# Side-chain replacements in a minibinder against PilR

A tryptophan in a loop stood out at this site on PilR, an NtrC-family two-component response regulator from Gammaproteobacteria. The site also included small nonpolar side chains and charged helical surfaces, and the binder facing it was a helical protein of 80 residues.

Target sequence: MAKSTILVVDDSPPLLDDLKRVAEKASGGDVIRAQSAQEAKELIPEHDFDLVITDLRMETEEAGMDVLVAAKEKDWTTQVILVTAFGKPGETGPAAIAKGAYDYVDRNAPGNYLKRLKQIIGPALARREKKRQEEGSKLE

Starting binder: MSEREESIRFLSRIYGLPYDDVAAAFDDGEAYYLANGSTSDALEEVPDGLSPEQRRRFLALRDIREDARRFEAYQRAAAR

Predicted structure:
């Protein structure tokens, strides 16, 4: 029905371009780019993002967690996927999930992480839509 | 402070709910996963007649239980 609006966040321009292309292909929606957690935090209040895909390490070692926090503070039904090459195996991913992230993707895991992202974007958008409808269905 | 406790404090702040309510919901979600091996369950329908505040509280606590189930599932997968 309505097009999805997705934020992709990564401070590496080639990696950011990869995220944008995958998100566009998987969703058919509008994809906005941010090159830092600070830029993402400035954009989040200005849009109704359905999904945020953010790298972990940018300005700081856990800048992507700041993006997760900002998105959830604005709208807890917004889904967030964390992408990382620098997190501690077995600890960073679960920590993001415990704070409400939809999923995390390890850039260094065997296989192609962009294919993993392509597989999970649709389900993430579906979860967003369900939760948004539930939150709004009896507010009138 | 453990990763789990930090996450519960964060969720308490995000949803505007008392720490103990969030911790209980988180415990329930983890327990559900450990008992059933599933991150999903039968959909909890939103009760009729809730005030806007009561509805928001219900949805928040349900969301926390879902997150805790996924957290436990990822913990188990990571331990392999």
């Amino acid at each position: 029905m309505a097009k999805s609006t997705i934020l992709v966040v990564d401070d590496s321009p080639p990696l950011l371009d990869d995220l944008k292309r995958v998100a566009e292909k998987a969703s058919g929606g509008d994809v906005i780019r941010a090159q830092s957690a600070q830029e993402a935090k400035e954009l989040i209040p200005e849009h109704d993002f359905d999904l945020v895909i953010t790298d972990l390490r940018m300005e700081t070692e856990e800048a992507g967690m700041d993006v997760l926090v900002a998105a959830k503070e604005k709208d807890w039904t917004t889904q967030v996927i964390l992408v990382t090459a620098f997190g501690k195996p077995g600890e960073t991913g679960p920590a993001a999930i415990a704070k409400g992230a939809y999923d995390y993707v390890d850039r260094n895991a065997p296989g192609n992480y962009l294919k993993r992202l392509k597989q999970i974007i649709g389900p993430a958008l579906a979860r967003r839509e369900k939760k948004r409808q539930e939150e709004g269905s009896k507010l009138e | 402070m453990s990763e789990r406790e930090e996450s519960i404090r964060f969720l308490s702040r995000i949803y505007g709910l008392p720490y103990d309510d969030v911790a209980a919901a988180f415990d329930d979600g983890e327990a559900y996963y450990l008992a059933n091996g599933s991150t999903s369950d039968a959909l909890e329908e939103v009760p009729d007649g809730l005030s806007p505040e009561q509805r928001r509280r219900f949805l928040a606590l349900r969301d926390i239980r879902e997150d805790a189930r996924r957290f436990e599932a990822y913990q188990r997968a990571a331990a392999r």

All structures and binding outcomes here were computed rather than measured.

At the start, binder helix 1 lay against target residues including Trp76, Ala95, Ala98 and Lys99, and helix 2 touched Ala98. Helix 3 ran from the target's charged stretch between Arg127 and Lys138 to its Pro94 and Tyr104. Each variant was made from the working design, meaning the best one so far.

## Arg13 to Gln, Tyr15 to Ile and Arg70 to His

In the computational screen, these replacements together were predicted to weaken binding greatly. Binder Arg13 had formed a salt bridge with target Glu73, Tyr15 had rested against target Trp76, and Arg70 had hydrogen-bonded to the target backbone at Ala101 and Tyr102. The variant could not be placed reliably, so its contacts were unknown, and no single replacement could be blamed.

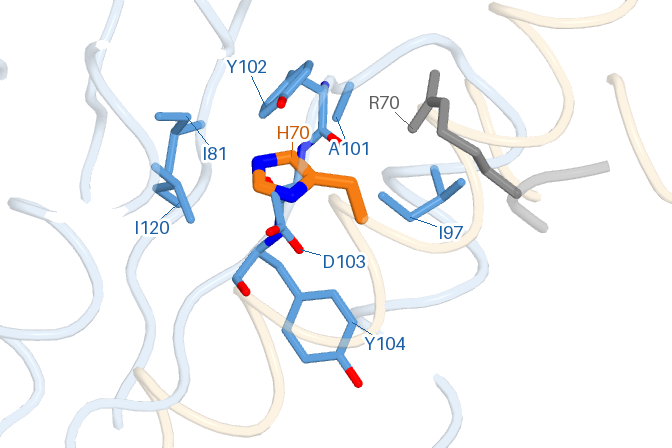
Arg70 to His, laid onto the earlier pose near target Ala101 and Tyr102, with the old side chain gray, the new one orange and target residues blue. In every panel, a dashed line is a polar contact in that particular model; the text counts only contacts that most of the models share.

## Glu3 to Ile, Phe71 to Tyr and Gln75 to Leu

After these replacements, the predicted affinity was higher, and the variant became the working design. In helix 1, Ile3 kept the contact with target Ala95 and added Glu91. In helix 3, Tyr71 still met target Pro94 and Ala98, and Leu75 still met Pro94. Binder Glu6 also gained a salt bridge to target Lys99. Isoleucine and leucine plausibly suited this nonpolar patch better than their polar predecessors, although this variant alone could not divide the credit.

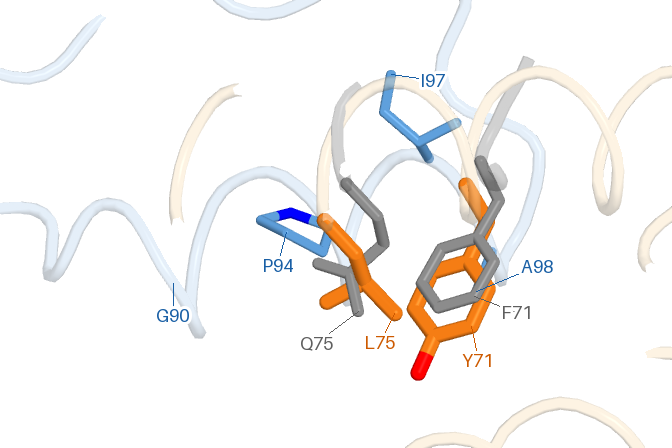
Phe71 to Tyr and Gln75 to Leu, beside target Pro94, Ile97 and Ala98.

## Tyr74 to Arg

As far as modelled binding went, Tyr74 to Arg was beneficial, and it was carried forward. The helix 3 tyrosine had touched target Ile97 and hydrogen-bonded to Asp103. Arginine lay along Ile97 and Tyr104 and formed a salt bridge with Asp103. That charge pairing apparently outweighed the nearness of target Arg116.

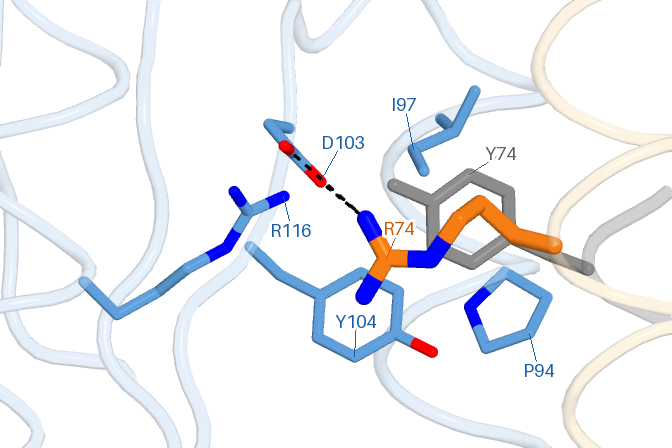
Tyr74 to Arg, with target Ile97, Asp103, Tyr104 and Arg116.

## Arg70 to Glu

The screen predicted that Arg70 to Glu would weaken binding greatly. This helix 3 arginine had touched target Tyr102 and hydrogen-bonded to its backbone, whereas glutamate met only Ile97. Binder Glu66 also lost its salt bridge to target Arg127. Although the replacement removed a positive charge near Arg127, glutamate cannot donate a hydrogen bond to a backbone carbonyl, which probably mattered more. Arg70 stayed.

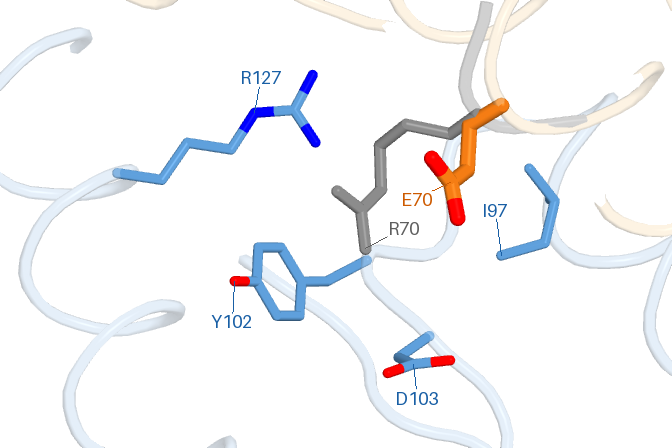
Arg70 to Glu, among target Ile97, Tyr102, Asp103 and Arg127.

## Asp67 to Leu

After Asp67 to Leu, the computed affinity was about the same. This helix 3 position traded a salt bridge with target Arg127 for nonpolar contact with Ala98, while other contacts, including that of binder Phe26 with Ala98, disappeared. Gains and losses may have cancelled, and the working design kept Asp67.

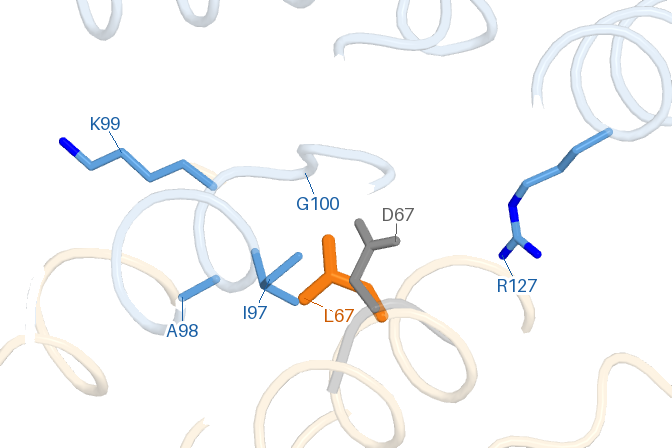
Asp67 to Leu, near target Ala98 and Arg127.

## Glu30 to Val

For predicted binding, Glu30 to Val was beneficial, and it joined the working design. Neither side chain at this helix 2 position made a persistent contact with the target, so the contacts did not explain the gain.

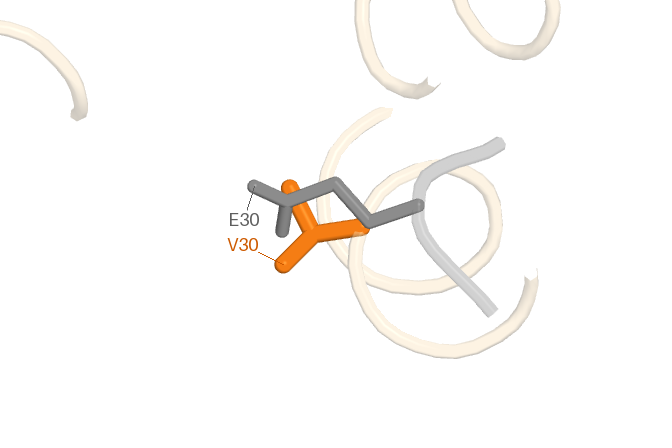
Glu30 to Val, with no target residue near enough to draw.

## Phe26 to Tyr

In the screen, Phe26 to Tyr was predicted to weaken binding. Phenylalanine had reached from helix 2 to rest against target Ala98, which tyrosine only grazed. The added hydroxyl may have been awkward to fit beside a nonpolar methyl group. Phe26 was retained.

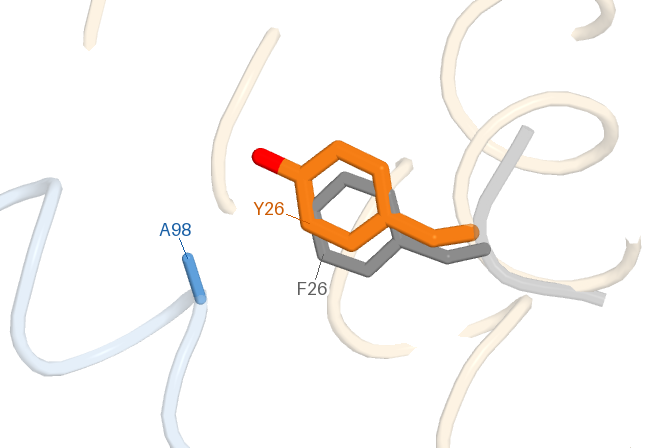
Phe26 to Tyr, beside target Ala98.

## Ala78 to Thr

After Ala78 to Thr, the expected affinity was essentially unchanged. Both residues, near the end of helix 3, touched Gly90 in a target loop. Threonine's extra bulk and hydroxyl found no new partner, and alanine stayed.

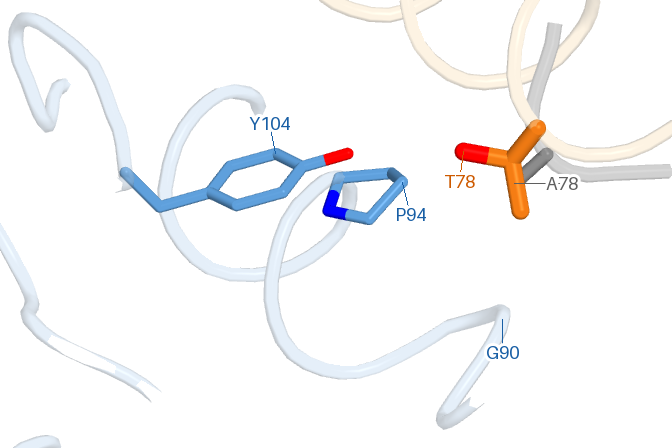
Ala78 to Thr, with target Gly90, Pro94 and Tyr104.

## Ile3 to Tyr

In terms of modelled binding, Ile3 to Tyr was strongly detrimental and was not kept. Isoleucine had sat against target Ala95. Tyrosine preserved that contact and added a hydrogen bond to Glu91, while binder Ala78 lost touch with target Gly90. The large ring may have disturbed how the helices were seated, but the contacts hardly accounted for so large a drop.

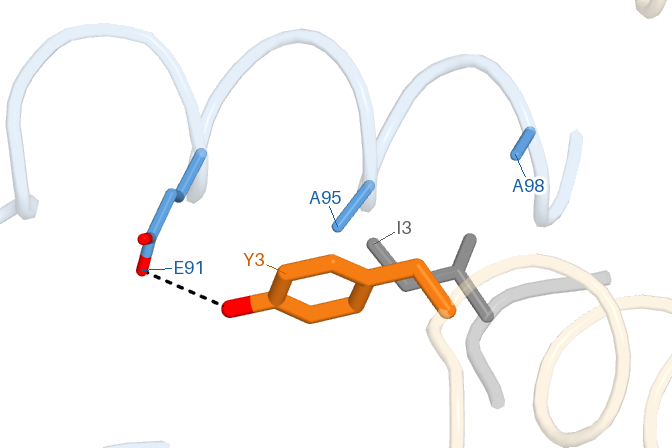
Ile3 to Tyr, near target Glu91, Ala95 and Ala98.

## Arg56 to Glu

The screen predicted weaker binding for Arg56 to Glu, so arginine stayed. In the working design's model, this helix 3 arginine leaned on target Trp76 and formed a salt bridge with Glu135. Glutamate did neither and only brushed target Lys138. The cost could have come from the lost contacts or from placing a negative charge near Glu135.

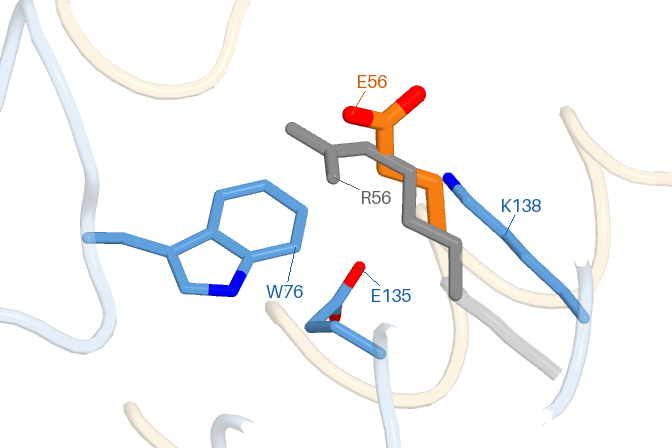
Arg56 to Glu, with target Trp76, Glu135 and Lys138.

## Leu11 to Phe

After Leu11 to Phe, the predicted affinity was lower. Leucine in helix 1 had contacted target Lys99, and phenylalanine spread across Ala98, Lys99 and Gly100. Binder Ser7 gained a hydrogen bond to the Ala98 backbone, but binder Phe26 and Ala78 lost their target contacts. The ring may have crowded Phe26 away, and Leu11 was retained.

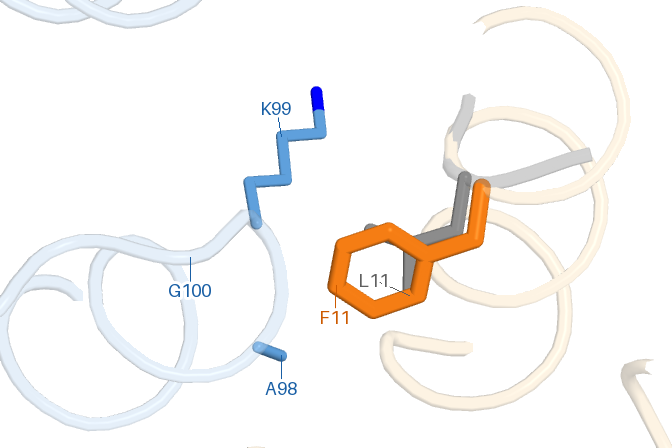
Leu11 to Phe, beside target Ala98, Lys99 and Gly100.

## Leu11 to Trp

As far as computed binding went, Leu11 to Trp was severely detrimental, and leucine again stayed. Tryptophan kept the contact with target Lys99, reached Gly100 and hydrogen-bonded to the Ala98 backbone, yet binder Phe26 once more lost Ala98. The penalty grew with ring size, suggesting a space too tight for aromatics, whatever new contacts they made.

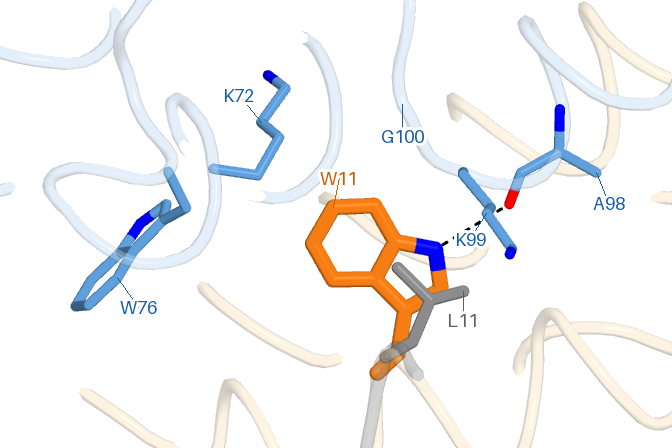
Leu11 to Trp, with target Trp76, Ala98, Lys99 and Gly100.

## Arg56 to Pro

In the screen, Arg56 to Pro was predicted to leave binding about the same, and it was not adopted. Proline gave up arginine's contacts with target Trp76 and Glu135 and made no lasting ones of its own. Those contacts therefore seemed dispensable, making negative charge the likelier reason for glutamate's earlier penalty. Proline usually disrupts helices, but may have been tolerated this early in helix 3.

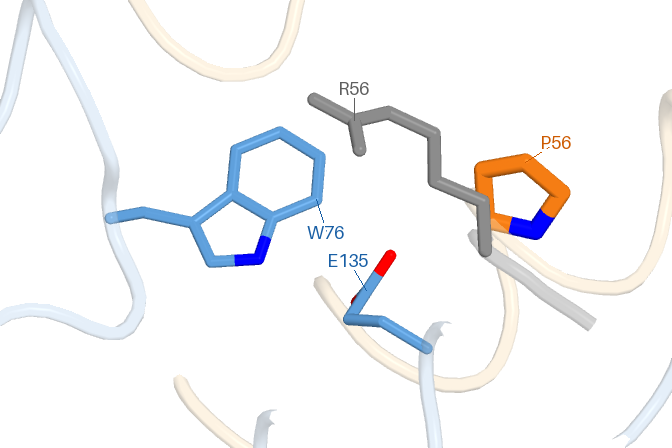
Arg56 to Pro, near target Trp76 and Glu135.

## Tyr15 to Trp

After Tyr15 to Trp, the modelled affinity was much lower. The helix 1 tyrosine had lain against target Trp76, whereas tryptophan found no stable contact and the binder shifted position. Binder Leu11 came away from target Lys99, and Phe26 from target Ala98. The larger ring probably could not fit where tyrosine had, and Tyr15 stayed.

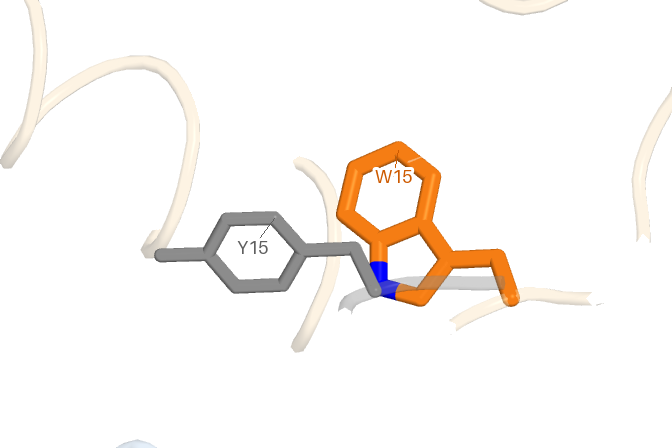
Tyr15 to Trp, with the old binder laid onto the new pose and no target residue near enough to draw.

## Ile3 to Glu

For predicted binding, Ile3 to Glu was detrimental. Glutamate, the starting residue, still touched target Ala95 and even added a salt bridge to Lys99. This reversal isolated one of the earlier combined replacements and supported keeping Ile3. Taken with the tyrosine result, it suggested that a medium-sized aliphatic side chain best suited the surface at Ala95.

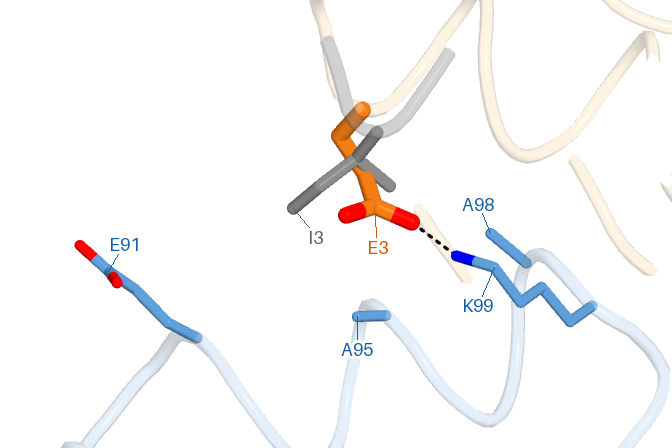
Ile3 to Glu, with target Glu91, Ala95 and Lys99.

## Phe10 to Ile

The screen predicted that Phe10 to Ile would strengthen binding, and it was carried forward. Phenylalanine in helix 1 had touched target Val69, Lys72 and Lys99, while isoleucine kept only Lys99. Binder Arg13 now settled against target Val69 and Glu73, although binder Ile14 and Asp63 lost some packing. The smaller side chain may have let helix 1 sit more comfortably.

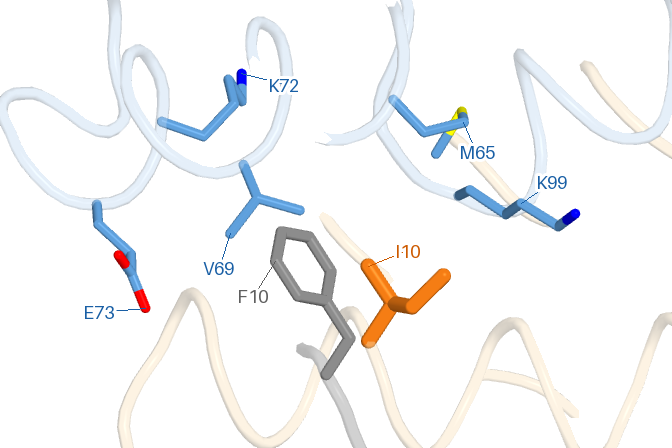
Phe10 to Ile, among target Val69, Lys72, Glu73 and Lys99.

## The resulting design

The last variant was the best overall, with a confidently modelled interface and far better predicted binding than the start. It carried Glu3 to Ile, Phe10 to Ile, Glu30 to Val, Phe71 to Tyr, Tyr74 to Arg and Gln75 to Leu.

Final binder: MSIREESIRILSRIYGLPYDDVAAAFDDGVAYYLANGSTSDALEEVPDGLSPEQRRRFLALRDIREDARRYEARLRAAAR

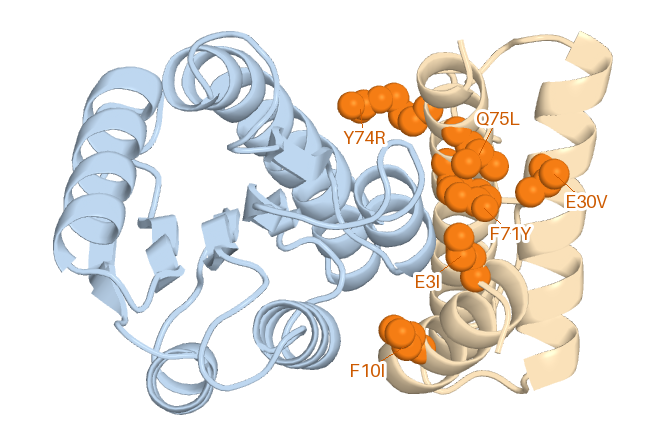
The final complex, with the target pale blue, the binder pale orange and side chains that differ from the start as orange spheres.

## What PilR wanted from a binder

On binder helix 3, the predictions favored arginine at 70, donating a hydrogen bond to the backbone of target Tyr102, and arginine at 74, pairing with target Asp103. Binder Tyr71 and Leu75 covered target Pro94, though neither was tested alone. Binder Arg62, Asp63, Glu66 and Asp67 formed salt bridges with the target's charged helix, but Asp67 was replaceable by leucine.

On helices 1 and 2, the predictions favored closely fitting, largely nonpolar side chains: Ile3 against target Ala95, Ile10 and Leu11 against Lys99, Tyr15 against Trp76, and Phe26 against Ala98. They also favored valine at 30, for no visible reason.

The choices to avoid, by these predictions, were glutamate at binder positions 3, 56 and 70, aromatic rings at 3 and 11, tryptophan at 15 and tyrosine at 26. A side chain of suitable size and polarity appeared to matter more than an added contact.